# A nanobody against succinate dehydrogenase assembly factor 2

The target is mitochondrial succinate dehydrogenase assembly factor 2 from Obtectomera, possibly a single domain of it: MLENDLLLSTFAKKYLDDFSEEQTMMYDRLINSPSNDWDIFYWIVEKKPTPKEFDNEIMNLLKRHAKNEERTALRQPDLH

The starting binder is a nanobody: QVQLVESGGGLVQAGGSLRLSCAASGNLGSLNIWGWYRQTPGSQRELVATIFSANNNFAGNTNYVDSVKGRFTISGDNAKNTVYLQMSSLKPEDTAVYYCNLEDFPFGTSERYDYWGQGTQVTVSS

This is the structural model for those sequences.
Amino acid sequence: MLENDLLLSTFAKKYLDDFSEEQTMMYDRLINSPSNDWDIFYWIVEKKPTPKEFDNEIMNLLKRHAKNEERTALRQPDLH
Amino acid sequence: QVQLVESGGGLVQAGGSLRLSCAASGNLGSLNIWGWYRQTPGSQRELVATIFSANNNFAGNTNYVDSVKGRFTISGDNAKNTVYLQMSSLKPEDTAVYYCNLEDFPFGTSERYDYWGQGTQVTVSS
């Protein structure tokens, strides 16, 4: 849950301002879907298949963003 | 189908400057991440810089590897579907083949495409 919030907030900070109105609505539909936060996270990190209704360029960019954040975390062995 | 063509490489003395260009032909999707990578013989390609573009507009969202921060600038020209790498204060360790990369995210699909240019040699002599 906390990791999901950080993932989505860093994504929004990085990309959302450059989205079209339609792309912003696609993002909004995803994050406000009736699915719980764990399902959204599992789609993004590819532990569960993405539902067809969310299988778009926003989700694909989210998946790329998550892989970059995972690589950064793994490259910092100095974790507390 | 997208093709990437790099240009601008060459031989330059240390402290000099070069500007690399990467032009895309074909139809780009709605979200793109452009990258410059470099590779020396016997090593993996390493990321140098990235720039994000959305809906034919380059964003200010750029990233650089630490070794080039303050010396290299990535930029784009929407009208030409082209990104540039302005390299200044070049050092011998910047010698490598530089590759342009495009990650393309088409609107409304699960498809993602990854394109690479042919590479352009940059050689920095002391």

The site is largely helical. One stretch of the target runs from K14 to M26 and includes Y15, D18, F19, E22 and Q23. Another runs from D55 to K67, with hydrophobic L61 among polar and charged neighbours such as E57, N60 and R64. The binder's CDR2 loop faces mainly the first stretch, CDR3 mainly the second, and CDR1 reaches both.

All structures and binding changes here are computed predictions, with nothing measured. Each mutant is compared with the parent sequence, meaning the best design so far. Swaps are always in the binder, and numbering is sequential along each chain rather than by an antibody scheme.

## CDR2 and CDR3

Q: Imagine a binder that differs from the parent sequence only by A54H/N55H/T109H. How would its affinity compare?

A: It is predicted to be far lower. In the parent, binder A54 rests against target D18, N55 hydrogen-bonds to target Q23, and the backbone of T109 bonds to target N60. The mutant has no reliable bound structure. The larger histidine rings may crowd the interface, but no single swap can be blamed.

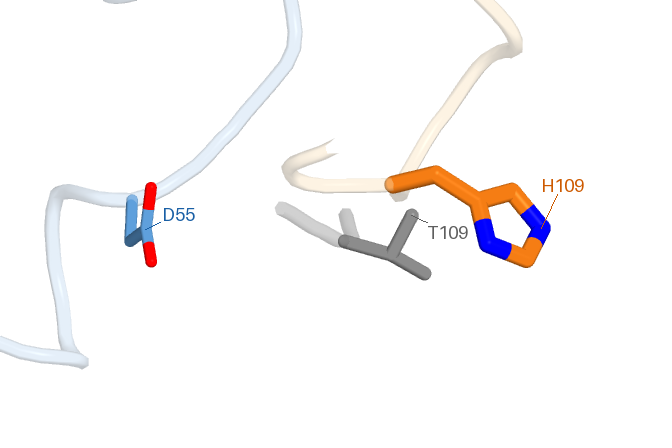
T109H near target D55, with the old side chain gray, the new one orange and target residues blue. Each close-up shows one of several predicted models, with close polar atoms joined by dashes; only those that persist from model to model count as bonds in the text.

Q: Is A59I/F105A/R112L deleterious to binding?

A: Yes, severely so in the prediction. Binder A59 lies against target D18, F105 covers target N60, L61 and R64, and R112 leans on target N60. The mutant cannot be placed with confidence. Trimming F105 to alanine plausibly leaves a gap, though the other swaps may contribute.

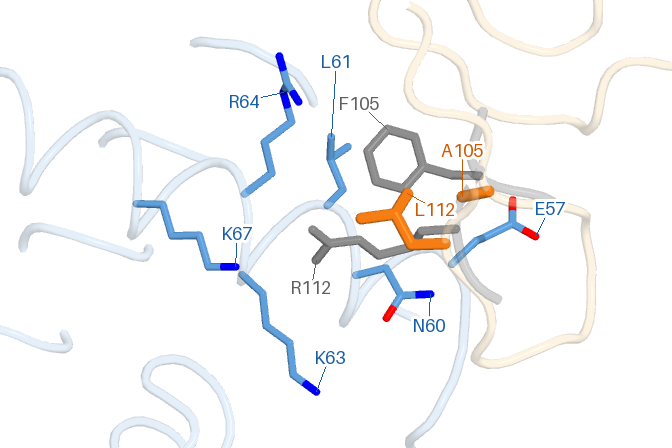
F105A and R112L with target E57, N60, L61, K63, R64 and K67.

Q: How would binding shift if the binder took on S110K?

A: It is predicted to strengthen. Like serine, the CDR3 lysine touches target D55 and bonds through its backbone to target N60. It adds a backbone-to-backbone hydrogen bond with target D55, while binder F105 gains contact with target E57. No salt bridge appears, so the benefit may come from a better-seated loop. S110K joins the parent sequence.

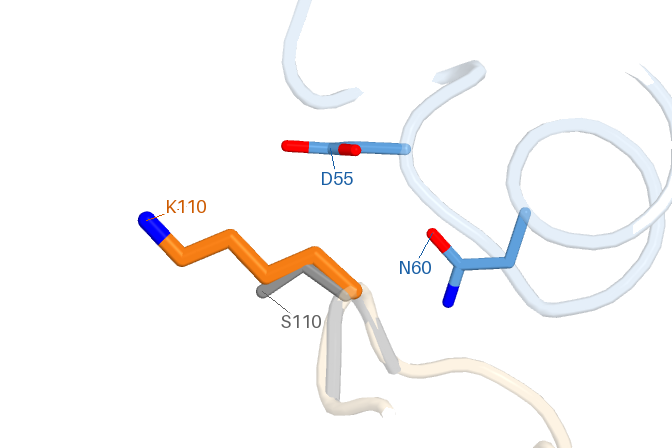
S110K with target D55 and N60.

Q: Would F52M disrupt binding?

A: Yes, the predicted loss is large. Binder F52, in CDR2, sits against target Y15 and L61. Methionine keeps Y15 and touches target D18 but misses L61. Despite some new contacts elsewhere, binder L31 also loses target F19, and A54 loses target D18. A rigid ring seems to span the two target stretches better than a flexible chain.

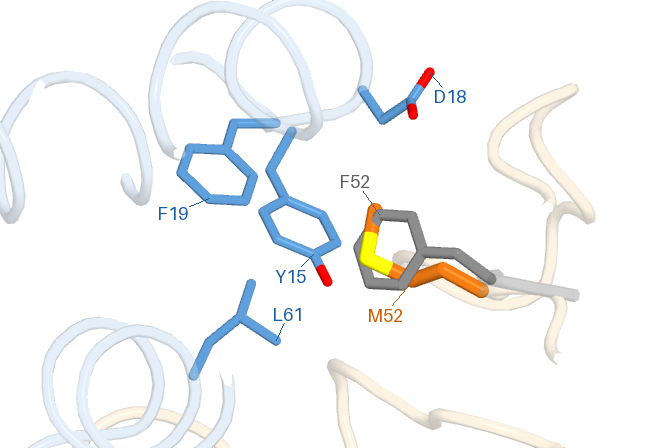
F52M with target Y15, D18, F19 and L61.

## CDR3 and its neighbouring loops

Q: Picture the parent sequence with D104S/G108E. How would its affinity compare?

A: The predicted affinity is higher. Binder position 104 has no lasting contact before or after. E108 keeps glycine's backbone bond to target E57 and reaches target M26, but it sits near the like charge of target E22, and binder F107 loses contact with target E57. These mixed changes do not clearly explain the gain. Both swaps are carried forward.

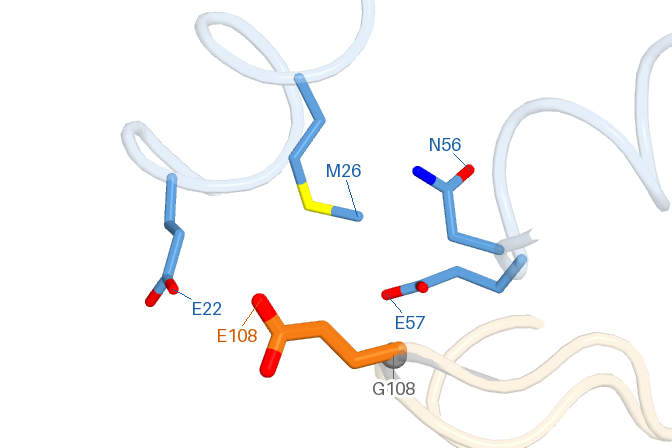
G108E with target E22, M26, N56 and E57.

Q: Is F52L/A54M/F107K harmful to binding?

A: Yes, it is predicted to be very harmful. In the parent, binder F52 contacts target Y15, D18 and L61, A54 touches target D18, and F107 lies against target E22. No trustworthy complex emerges for the mutant. Losing the ring at 52 is a reasonable suspect after F52M, although it is not isolated here.

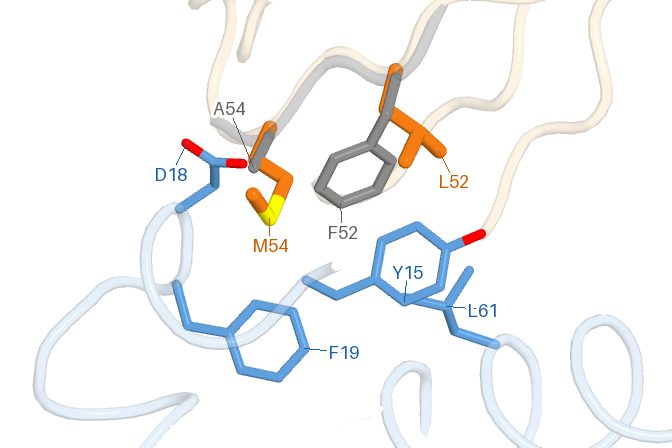
F52L and A54M laid onto the earlier design's pose, with target Y15, D18, F19 and L61.

Q: What would happen to binding with L31Y/R112K?

A: It is expected to weaken sharply. Binder L31, in CDR1, nestles among target F19, E57 and L61. R112 now forms a salt bridge with target E46 and touches target N60. The mutant's placement is uncertain. Tyrosine may be too large for the leucine's space, or lysine may reproduce arginine's contacts poorly.

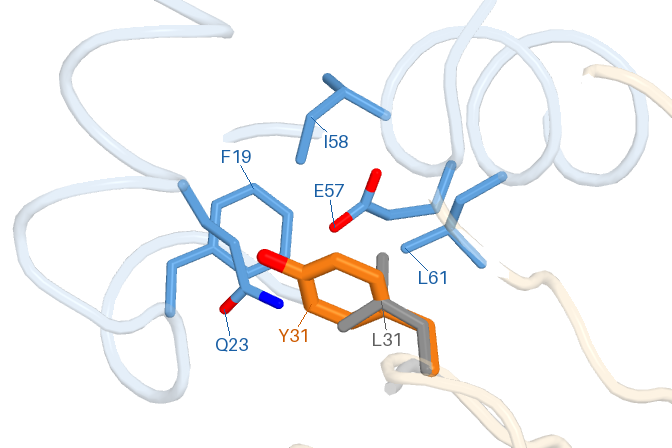
L31Y laid onto the earlier design's pose, with target F19, Q23, E57, I58 and L61.

Q: Would F105Y/F107H/E108G disrupt binding?

A: No, it enhances predicted binding. Binder Y105 keeps the ring's contacts with target E57, N60 and L61, giving up R64. Where F107 only rested against target E22, H107 hydrogen-bonds to target E22 and E57 and also touches M26. Restoring glycine at 108 removes a negative charge near target E22 and retains the backbone bond to E57.

A ring that donates hydrogen bonds seems well suited to this acidic patch, though the credit cannot be divided among the swaps. This mutant becomes the parent sequence, with D104S and S110K still in place.

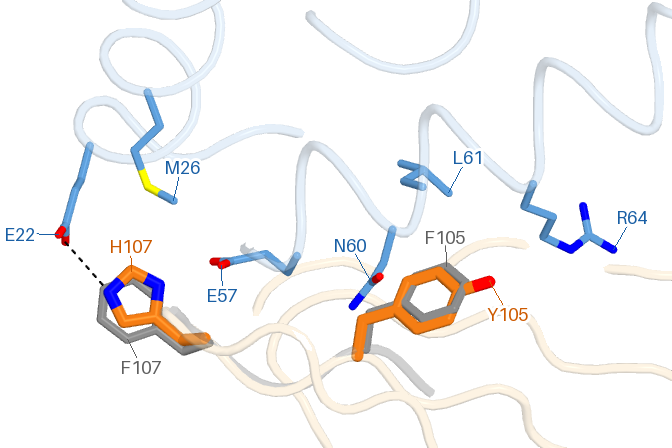
F105Y and F107H with target E22, M26, E57, N60, L61 and R64.

Q: Suppose the binder differs only by L31F/Y105N. How would its affinity compare?

A: It is computed to be much lower. Binder L31 and Y105 both contact target E57 and L61 in the parent, and the mutant finds no convincing pose. Phenylalanine may overfill one space while the small, polar asparagine underfills the other. Either could account for the loss.

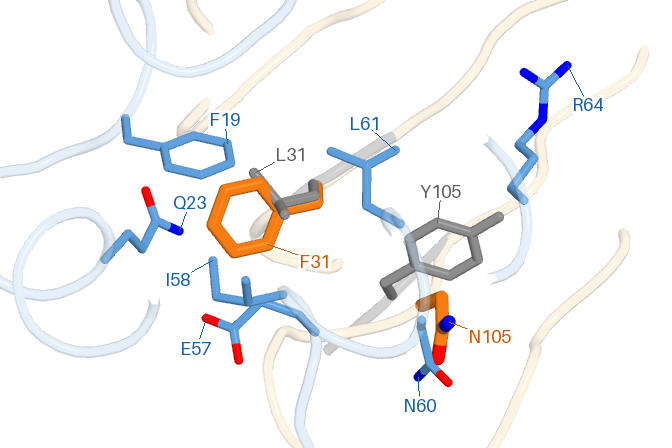
L31F and Y105N laid onto the earlier design's pose, with target F19, Q23, E57, I58, N60, L61 and R64.

Q: Is H107I deleterious to binding?

A: Yes, predicted binding drops. Isoleucine cannot make histidine's hydrogen bonds to target E22 and E57, and of its contacts with target E22, M26 and E57, only the last survives. Binder T109 gains a backbone bond to target E57, while F52 loses target D18. This single swap supports the idea that the acidic patch prefers a polar ring.

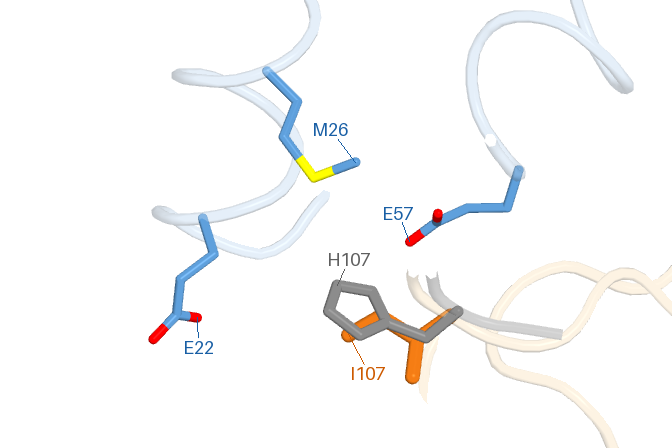
H107I with target E22, M26 and E57.

Q: How would binding shift with T109S?

A: It is predicted to stay about the same. In this parent, binder T109 only grazes target D55, N56, E57 and N60, and serine does likewise. Threonine's extra methyl group apparently contributes little. The parent sequence keeps T109.

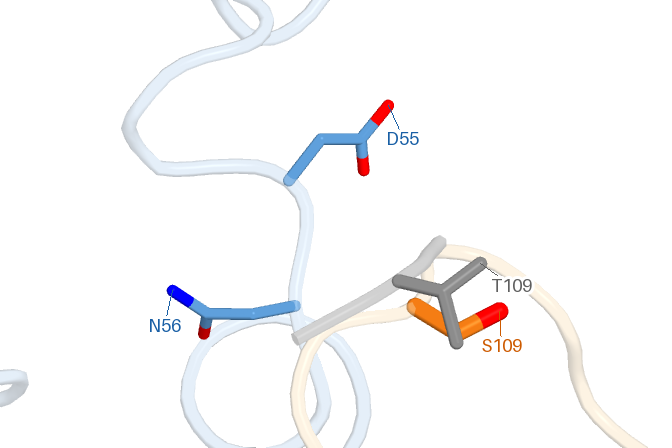
T109S with target D55 and N56.

## Around target Y15, E57 and R64

Q: Would I33D/A59E/E111L disrupt binding?

A: Yes, heavily, according to the prediction. Binder I33, in CDR1, lies against target L61 and R64, whereas aspartate only brushes target Y15. E59 still touches target D18, and L111 keeps the backbone bond to target N60. Binder R112 loses its salt bridge to target E46 and its contact with N60, and now sits near the like charge of target R64.

Replacing a hydrophobic contact with a charge is a plausible cause, as is setting a glutamate against an aspartate.

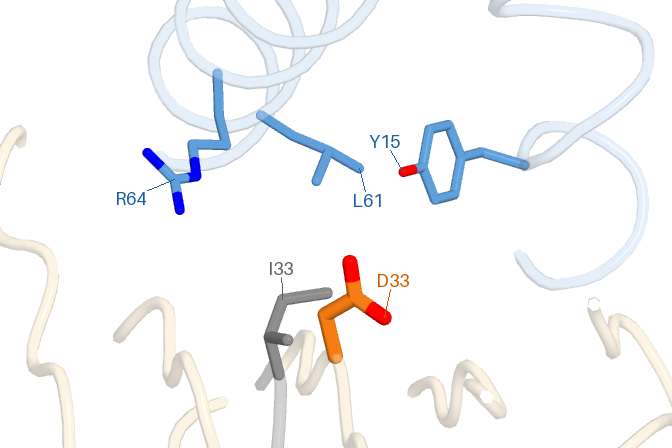
I33D with target Y15, L61 and R64.

Q: Imagine the parent sequence with T50D/E103Q. How would its affinity compare?

A: Predicted affinity is roughly unchanged. Binder Q103 still touches target R64 but trades the salt bridge for a hydrogen bond. In CDR2, D50 makes a new salt bridge to that arginine, which T50 hardly reached, and binder Y105 touches it too. The negative charge has effectively moved, which may explain the even result. Neither swap is kept.

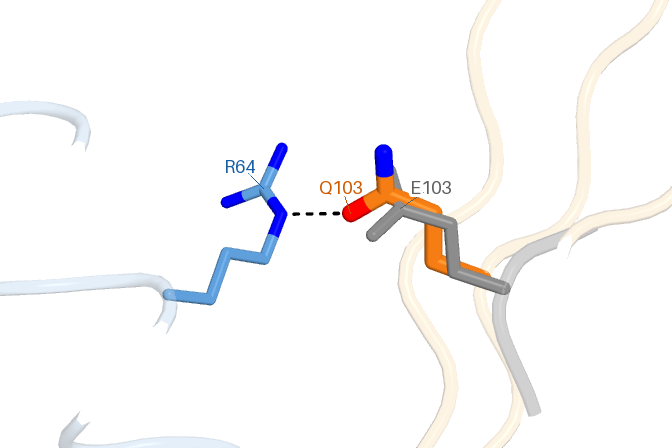
E103Q with target R64.

Q: Is S30T/F52V/A59N deleterious to binding?

A: Yes, the modelled penalty is large. The parent's S30 hydrogen-bonds to target Q23 and E57, its F52 contacts target Y15, D18 and L61, and its A59 touches target D18. The mutant gives no dependable bound structure. Valine probably cannot cover what the ring does, consistent with the earlier swaps at 52, but the other changes may matter too.

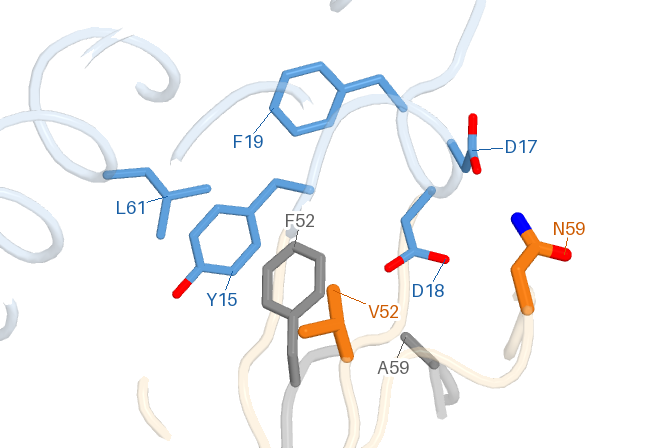
F52V and A59N with target Y15, D17, D18, F19 and L61.

Q: How would binding respond to H107R/T109Y?

A: It is predicted to weaken greatly. Binder H107 bonds to target E22 and E57, while T109 skims the target from D55 to N60. Arginine might seem a good match for two glutamates, yet the mutant cannot be confidently docked. Its length, or the bulk of tyrosine at 109, may unsettle the loop.

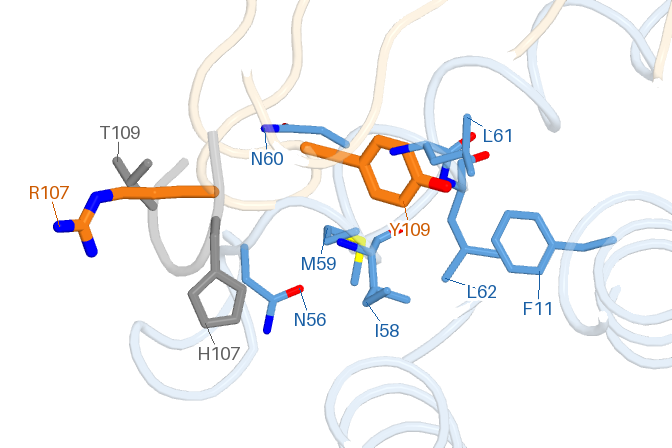
H107R and T109Y laid onto the earlier design's pose, with target F11, N56, I58, M59, N60, L61 and L62.

Q: Would S30Y/I33W disrupt binding?

A: Yes, predicted binding is weaker. Binder Y30 loses serine's hydrogen bonds to target Q23 and E57 and scarcely reaches either. W33 keeps target R64, adds contacts with target K14 and Y15, and hydrogen-bonds to Y15, but lets go of L61. Binder F52 also loses target D18, and E103 lies less closely against target R64. The new contacts apparently do not repay the lost ones.

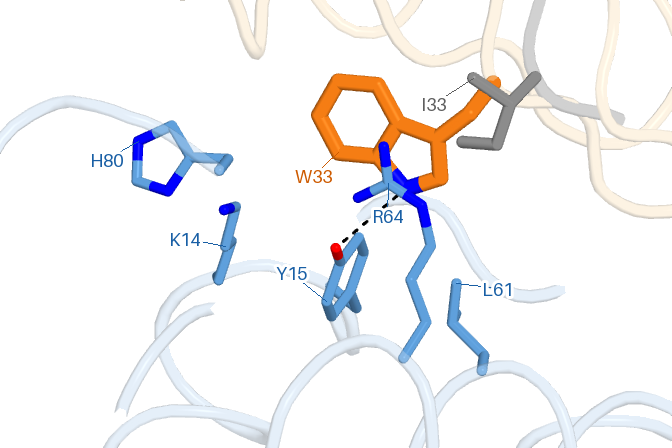
I33W with target K14, Y15, L61, R64 and H80.

## CDR3 from position 103 to 109

Q: Consider a binder that differs only by E103Y/P106K. How would its affinity compare?

A: The prediction is far lower affinity. Binder E103 forms the salt bridge with target R64, and P106 only lightly touches target E57. The mutant's bound arrangement is unresolved. The arginine is given no replacement acid this time, and removing proline may also loosen the loop.

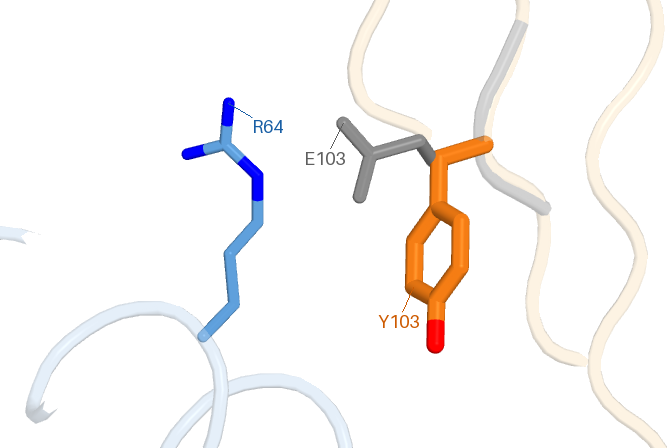
E103Y laid onto the earlier design's pose, with target R64.

Q: Is E103L/T109K deleterious to binding?

A: Yes, strongly so in the prediction, and no credible complex results. Leucine can offer target R64 neither a salt bridge nor a side-chain hydrogen bond. Lysine puts a long chain where binder T109 just skirts target D55 and N56. Either swap could be responsible.

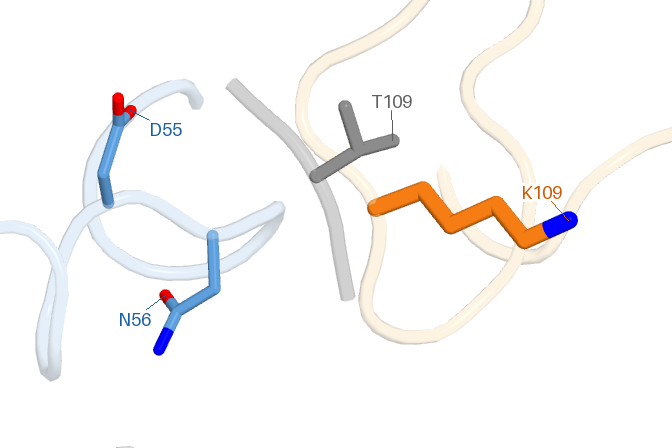
T109K with target D55 and N56.

Q: How would binding shift if the binder took on T109W?

A: It is expected to weaken drastically. Although binder T109 makes only glancing contact, tryptophan alone is enough to leave the binder without a reliable pose. Serine is tolerated here, while every mutant with a larger residue fares badly, suggesting that the loop has little room to spare.

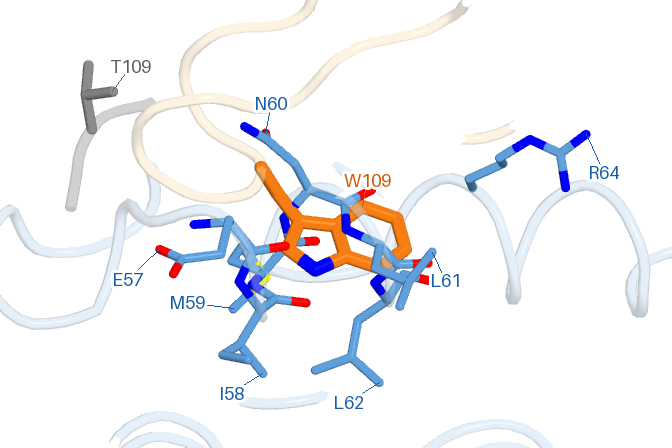
T109W laid onto the earlier design's pose, with target E57, I58, M59, N60, L61, L62 and R64.

## What this target wants

The best design carries D104S/F105Y/F107H/S110K. It has a confidently modelled interface and is predicted to bind far better than the start.

Its sequence is: QVQLVESGGGLVQAGGSLRLSCAASGNLGSLNIWGWYRQTPGSQRELVATIFSANNNFAGNTNYVDSVKGRFTISGDNAKNTVYLQMSSLKPEDTAVYYCNLESYPHGTKERYDYWGQGTQVTVSS

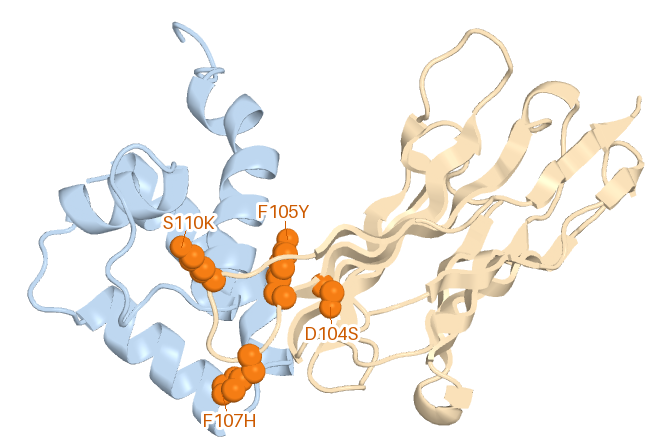
The whole final complex, with the target pale blue, the binder pale orange and side chains that differ from the start as orange spheres.

The predictions favor a hydrophobic cluster around target L61, made of binder L31, I33, F52 and an aromatic ring at 105. The evidence is clearest for phenylalanine at 52, since the others change only alongside further swaps.

Around that cluster, they favor matched polar partners: histidine at binder 107 for target E22 and E57, serine at 30 for target Q23 and E57, and an acid for target R64, supplied by E103 or comparably by D50 with Q103. In CDR3, lysine is preferred to serine at 110, the backbone bonds to target D55, E57 and N60, and R112 pairs with target E46.

They argue against losing the ring at binder 52, putting an aliphatic side chain at 107, or adding bulk at 109, where light contact does not imply free space. More tentatively, they discourage rings at 31, small residues at 105, a charge at 33, and leaving target R64 without an acidic partner.